# Shaping a nanobody against the KH-like domain of Der

A tyrosine sits on a strand of the KH-like domain of the GTPase Der from Leptothrix cholodnii, offering a broad aromatic ring near two histidines. Beside this patch runs a helix that mixes nonpolar side chains with charges of both signs. Together they formed the site for the nanobody followed here.

Target sequence: RKLPTPQLTRLLLEAVEYQQPKRAGAVRPKLRYAHQGGQNPPIIVIHGNAVEHVTEVYKRYLEARFREHFKLVGTPMRIELRASH

Starting nanobody: EVQLVESGGGVVQPGGSLRLSCAASGFTYGPIIMYWYRQAAGIERELIARILSSGFTKYVDSVKGRFTISRDNSENTMYLQMNSLRAEDTGLYYCAADVADEERRELVEYWGQGTLVTVSS

Every structure and every statement about binding below came from computation, not from experiment. Each mutant was made from the best design so far, called the parent, and compared with it. Residues are numbered sequentially along each chain, without an antibody numbering scheme.

## CDR1 and the target helix

The first mutant carried I32Q in CDR1, the first of the nanobody's three binding loops. The starting design could not be placed reliably on the target, so its Ile32 had no contacts to describe. The substitution was predicted to strengthen binding greatly, and the mutant became the parent. Gln32 hydrogen-bonded to the backbone of target Pro6 and Arg10 and lay against target Thr9 and Leu13. Glutamine reaches farther than isoleucine and ends in an amide, which probably gave the loop a specific anchor on the helix.

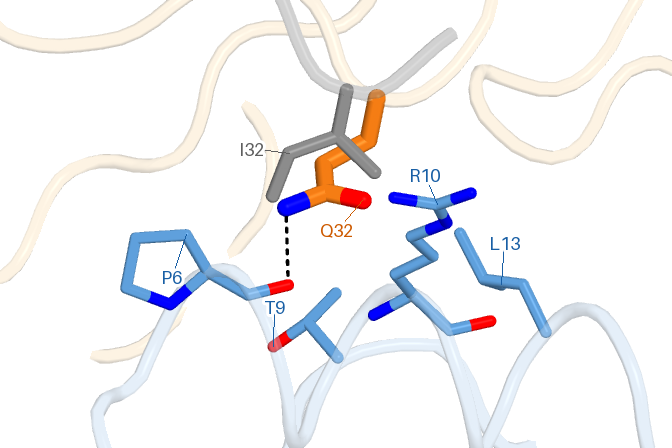
The I32Q substitution, with the old side chain in gray, the new one in orange, and target Pro6, Thr9, Arg10 and Leu13 in blue. In every panel, a dashed line is a polar contact in that particular model; the description keeps to bonds found in a majority of the models.

Y29F removed the hydroxyl from a CDR1 tyrosine that rested on target Pro6. Predicted binding weakened sharply, and the mutant had no dependable placement. Phenylalanine keeps the ring that met the proline, so that contact did not explain the loss. The hydroxyl may have helped hold the loop in shape.

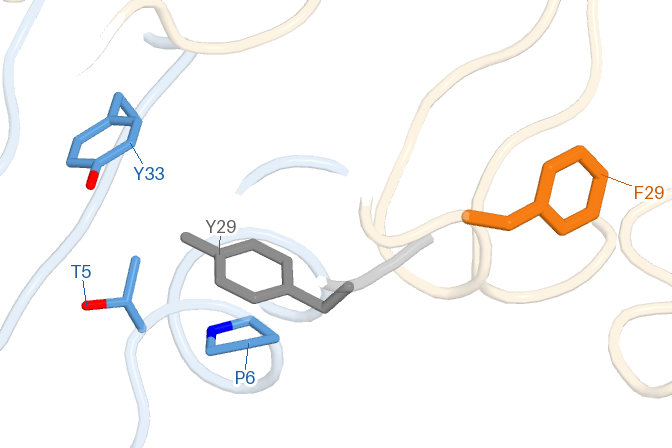
Y29F laid onto the parent's pose, near target Thr5, Pro6 and Tyr33.

In the same loop, I33D replaced an isoleucine that touched target Leu13. This was predicted to weaken binding severely, and no convincing complex emerged. A likely reason is that aspartate brought a charge against a nonpolar side chain, where it would lose water without gaining a partner.

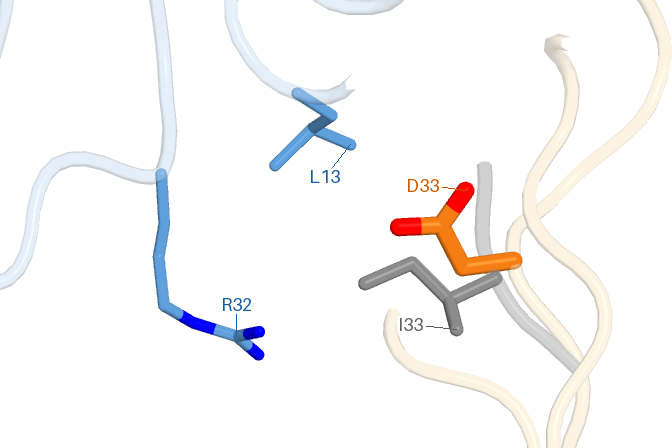
I33D laid onto the parent's pose, beside target Leu13 and Arg32.

## Charged side chains in CDR3 and CDR2

R105I changed a CDR3 arginine that lay across target Tyr33, His35 and His47 and hydrogen-bonded to His35. A large weakening of binding was predicted, with the nanobody's position left uncertain. The short, branched isoleucine probably could not span the three rings, and its side chain offers no hydrogen bond.

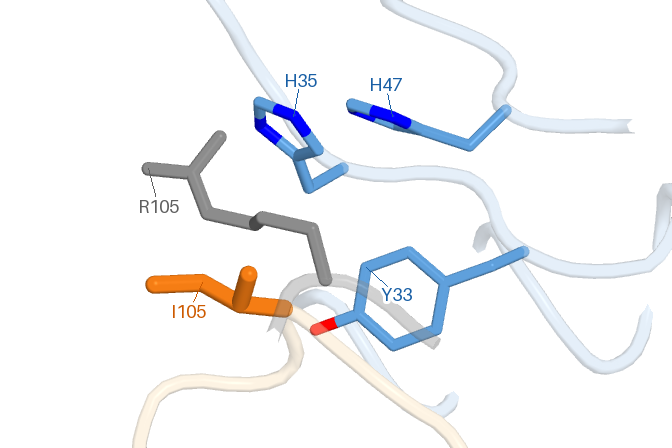
R105I laid onto the parent's pose, with target Tyr33, His35 and His47.

D101E lengthened a CDR3 aspartate that only grazed target Tyr33. Although the charge was kept, the substitution was predicted to weaken binding greatly, and no reliable pose remained. So slight a contact did not account for this. The aspartate may have supported the conformation of CDR3, where one extra methylene could matter.

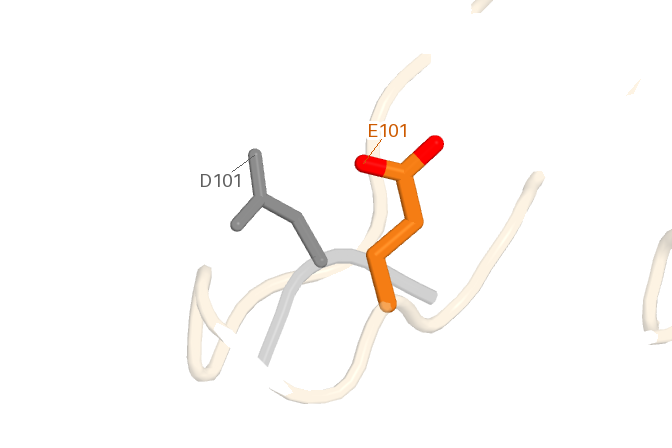
D101E laid onto the parent's pose, with no target residue close enough to be drawn.

In CDR2, R50F replaced an arginine that formed a salt bridge with target Glu17. Binding was predicted to be far weaker, and the mutant could not be positioned with confidence. A phenyl ring cannot pair with a carboxylate, so losing the salt bridge was the simplest explanation.

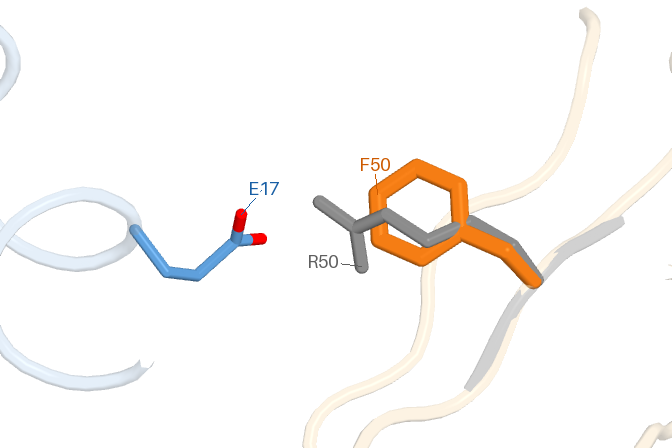
R50F laid onto the parent's pose, opposite target Glu17.

## The CDR2 turn and the target strands

The next mutant combined S54P and R105Y. Ser54 in CDR2 had rested against target Glu14, while Arg105 in CDR3 had covered the target's tyrosine and two histidines. The pair was predicted to weaken binding heavily, leaving no trustworthy arrangement of the chains. Proline might have distorted the turn, or tyrosine might have suited the strands poorly, but this mutant could not separate the two.

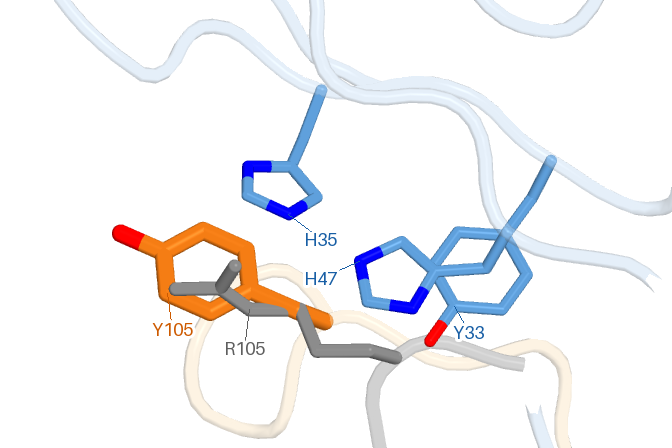
The R105Y substitution of the double mutant, with target Tyr33, His35 and His47.

G55R put a long, charged side chain on a CDR2 glycine that had no persistent contact with the target. It was predicted to strengthen binding, and the new parent carried both I32Q and G55R.

Arg55 made no lasting contact in this model either, but the interface shifted nearby. The nanobody's Gln32 traded its hydrogen bond to the backbone of target Arg10 for one to the side chain, and also packed against that residue. The nanobody's Leu52 gained contact with target Arg10 and left target Glu17. The benefit may therefore have been indirect, perhaps through a less flexible turn.

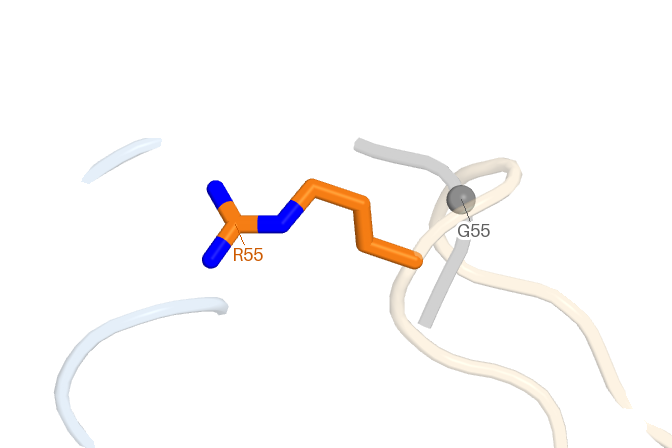
G55R, with no target residue close enough to be drawn.

R105Y was then made alone. In this parent, Arg105 still covered target Tyr33, His35 and His47 and bonded to His35, though it also sat near the like charge of target Arg82. The prediction was for much weaker binding. Tyr105 touched all three rings but lacked the hydrogen bond. Across the interface, the nanobody's Gln32 lost its bond to target Arg10 and its contact with target Leu13. New hydrogen bonds from nanobody Pro31 and Ser53 to the helix apparently did not compensate, nor did removing the like charge.

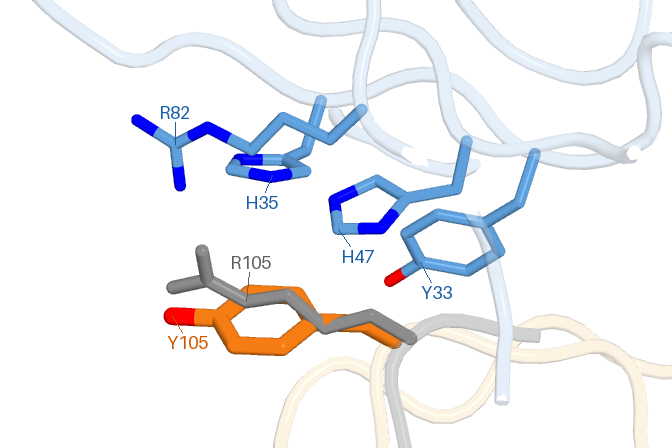
R105Y among target Tyr33, His35, His47 and Arg82.

## Where the helix meets the strands

A100I enlarged a CDR3 alanine that touched target Tyr33. Predicted binding was essentially unchanged, so the parent was kept. Ile100 held that contact and also reached target Thr5 and Pro6, while the nanobody's Gln32 stopped packing against target Arg10. There was evidently room for a larger side chain, but filling it brought no clear gain on its own.

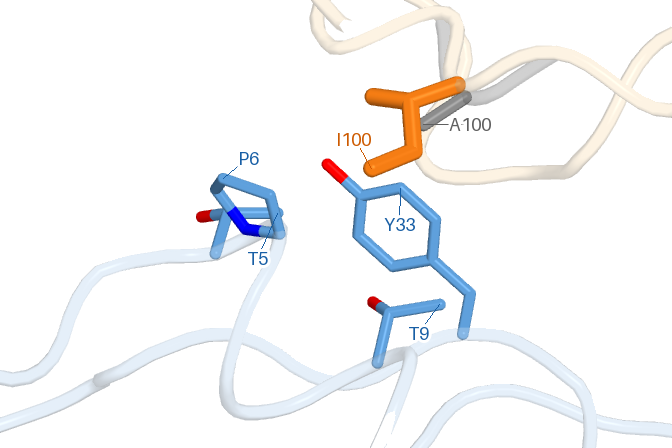
A100I with target Thr5, Pro6, Thr9 and Tyr33.

I33Y and L107I came together. The nanobody's Ile33 had touched target Leu13, and its Leu107 had lain against target Leu13 and Arg32. This mutant was predicted to weaken binding. The new CDR1 tyrosine kept the leucine contact and hydrogen-bonded to target Glu17, while Ile107 met target Thr9 and Tyr33 instead of its former partners.

Some contacts appeared elsewhere, but in CDR3, Asp98 lost its salt bridge with target Arg32, and Arg105 lost its contact with target Tyr33 and its bond to target His35. A shift of that loop may have outweighed the gains, although neither substitution could be blamed alone.

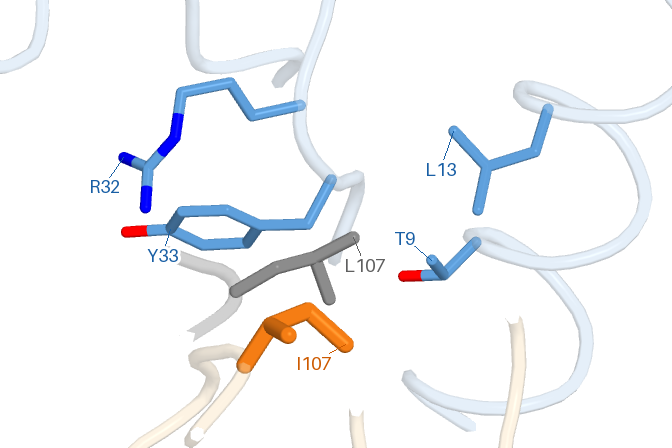
The L107I substitution of the double mutant, with target Thr9, Leu13, Arg32 and Tyr33.

## The middle of the helix and the histidine patch

L52W altered a CDR2 leucine nestled among target Arg10, Leu13 and Glu14. It was predicted to weaken binding by a wide margin. Trp52 touched only target Glu17, and the nanobody's Gln32 lost both its packing and its hydrogen bond with the side chain of target Arg10. The indole was probably too bulky for the space that leucine had occupied.

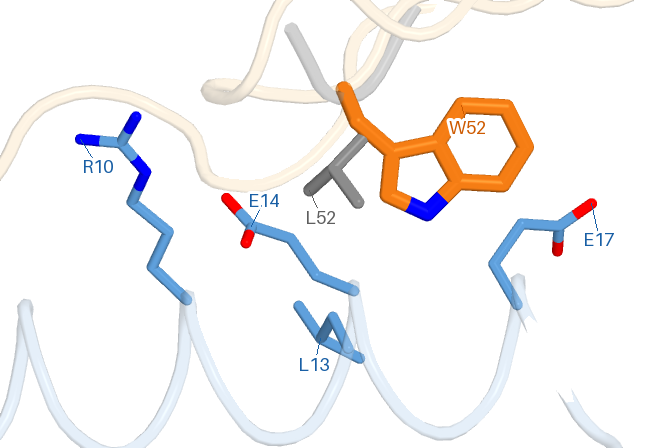
L52W beside target Arg10, Leu13, Glu14 and Glu17.

R105L placed a leucine where the nanobody's arginine had spanned the target's tyrosine and histidines. Modelled binding became far weaker. Leu105 reached target Tyr33 and His35 but missed His47 and made no hydrogen bond, and several helix contacts of nanobody Gln32 and Leu52 were lost too. As with isoleucine, a shorter nonpolar side chain seemed unable to serve the whole patch.

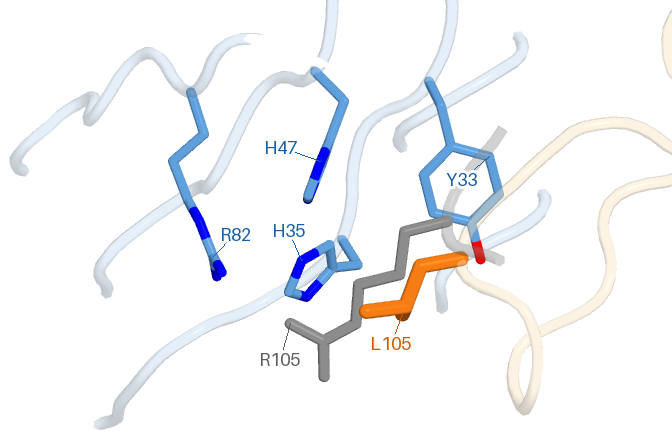
R105L with target Tyr33, His35, His47 and Arg82.

Another mutant paired I33T with S53G. Ile33 in CDR1 had leaned on target Leu13, whereas Ser53 in CDR2 had merely brushed target Arg10 and Glu14. Together they were predicted to weaken binding drastically, and no credible pose was found. Threonine offers less nonpolar surface and glycine loosens a backbone, so either or both could have been responsible.

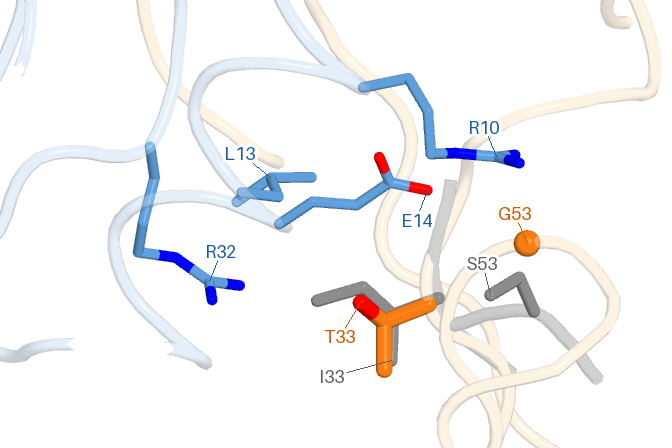
I33T and S53G laid onto the parent's pose, with target Arg10, Leu13, Glu14 and Arg32.

Q32E exchanged an amide for a carboxylate of nearly the same shape. The parent's Gln32 had hydrogen-bonded to target Arg10 and the backbone of target Pro6, while packing against Thr9, Arg10 and Leu13 on that helix. The substitution was predicted to weaken binding greatly. Glu32 kept only the contacts with target Thr9 and Leu13 and formed no salt bridge with the nearby arginine. Charged glutamate cannot donate a hydrogen bond, which suggested that the amide's donor mattered here.

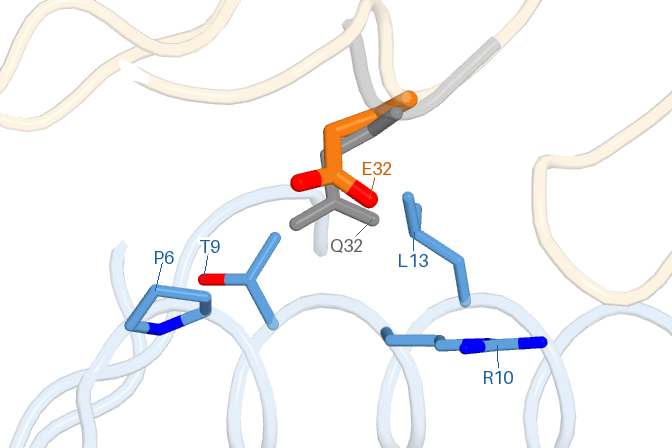
Q32E with target Pro6, Thr9, Arg10 and Leu13.

R105M replaced the arginine over target Tyr33, His35 and His47 with a flexible, uncharged chain. Binding was predicted to weaken, though less steeply than with the earlier replacements. Met105 touched all three rings without a hydrogen bond, and nanobody Gln32 and Leu52 lost their packing against target Arg10. A long, unbranched shape appeared to supply part of what arginine offered, with the rest perhaps coming from arginine's flat, polar tip.

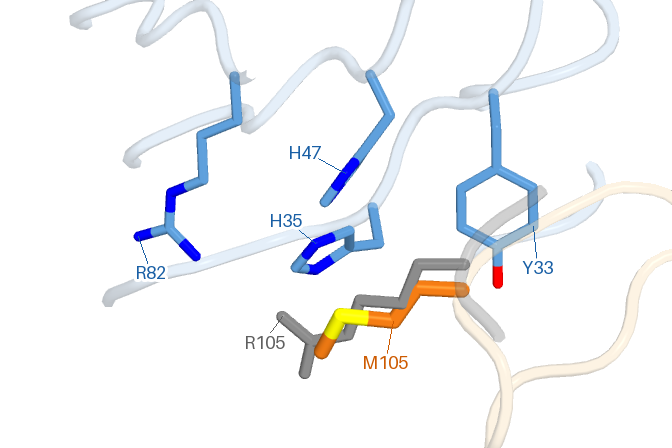
R105M with target Tyr33, His35, His47 and Arg82.

## The acidic end of the helix and the flanks of CDR3

Y35Q and L52Q introduced two glutamines. The nanobody's Tyr35 had made only glancing contact with target Arg32, while its Leu52 had fitted against target Arg10, Leu13 and Glu14. Weaker binding was predicted. Gln35 found no consistent partner, Gln52 only skimmed the helix, and the nanobody's Gln32 lost its hold on target Arg10. Poorer nonpolar packing at position 52 was a plausible cause, but a supporting role for Tyr35 could not be excluded.

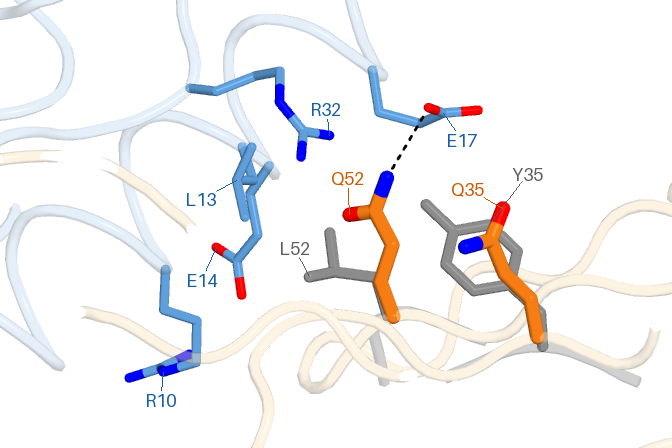
L52Q and Y35Q with target Arg10, Leu13, Glu14, Glu17 and Arg32.

I33Y was next combined with A100I, changing the isoleucine that touched target Leu13 and the alanine that touched target Tyr33. The combination was predicted to strengthen binding, and both substitutions passed into the parent. The nanobody's Tyr33 lay against target Leu13 and Glu17 and hydrogen-bonded to the glutamate, while its Ile100 contacted target Thr5, Pro6 and Tyr33. The backbone of nanobody Pro31 gained a bond to target Arg10, and nanobody Leu107 left target Leu13.

Tyrosine probably suited position 33 because its ring covered the leucine while its hydroxyl reached the acid. Since A100I alone had been neutral, I33Y likely contributed, but it was never made alone and the two may have depended on each other.

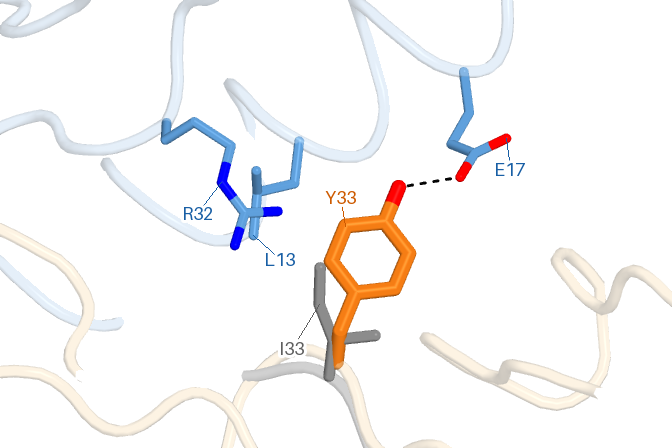
The I33Y substitution of the double mutant, with target Leu13, Glu17 and Arg32.

E106D shortened a CDR3 glutamate that scarcely reached target Tyr33. It was predicted to leave binding about the same, and it was not carried forward. Asp106 remained just as marginal, and the nanobody's Ile100 added a contact with target Thr9. This peripheral position seemed to accept either acid.

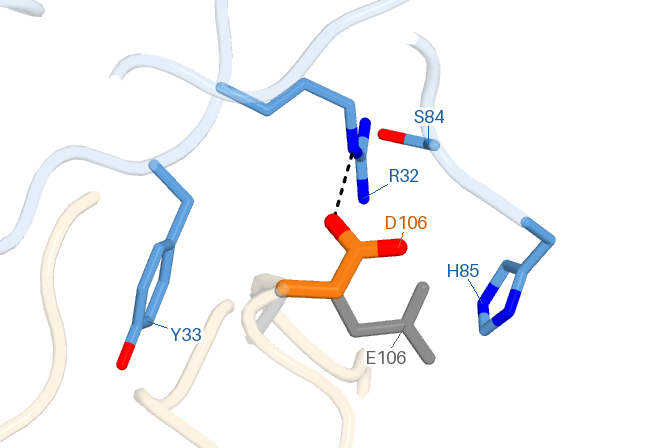
E106D with target Arg32, Tyr33, Ser84 and His85.

## The whole interface

The best design carried I32Q, I33Y, G55R and A100I. It had a confidently modelled interface and was predicted to bind far more strongly than the starting nanobody.

Final nanobody: EVQLVESGGGVVQPGGSLRLSCAASGFTYGPQYMYWYRQAAGIERELIARILSSRFTKYVDSVKGRFTISRDNSENTMYLQMNSLRAEDTGLYYCAADVIDEERRELVEYWGQGTLVTVSS

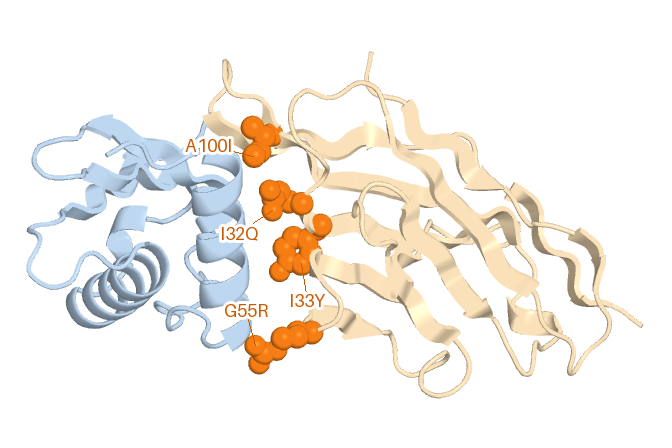
The final complex, with the target in pale blue, the nanobody in pale orange and the side chains that differ from the start as orange spheres.

Along the target helix, the predictions favored a binder that covered Leu13 and gave polar partners to Arg10 and Glu17. On the nanobody, that meant a neutral amide at Gln32, a moderately sized nonpolar side chain at Leu52, and a positive charge at Arg50. Tyrosine was favored at position 33 when accompanied by Ile100. Arginine was preferred to glycine at position 55, and in the final model it hydrogen-bonded to target Tyr18. Nanobody Phe56 also packed along the helix and framework Glu75 paired with target Arg10, though neither was varied.

On the target strands, the predictions favored the long arginine at nanobody position 105 over every replacement tried, despite the nearby target Arg82. Its hydrogen bond to target His35 was absent from the final model, so its reach and shape may have mattered as much as that bond. Nanobody Asp98 and Leu107 supplied a salt bridge and packing for target Arg32.

The predictions argued against an acid at nanobody position 32 or 33, a bulky ring at 52, loss of the charge at 50, and nonpolar or aromatic replacements at 105. They also favored keeping Tyr29 and Asp101, where even conservative substitutions carried a large predicted cost that the visible contacts did not explain.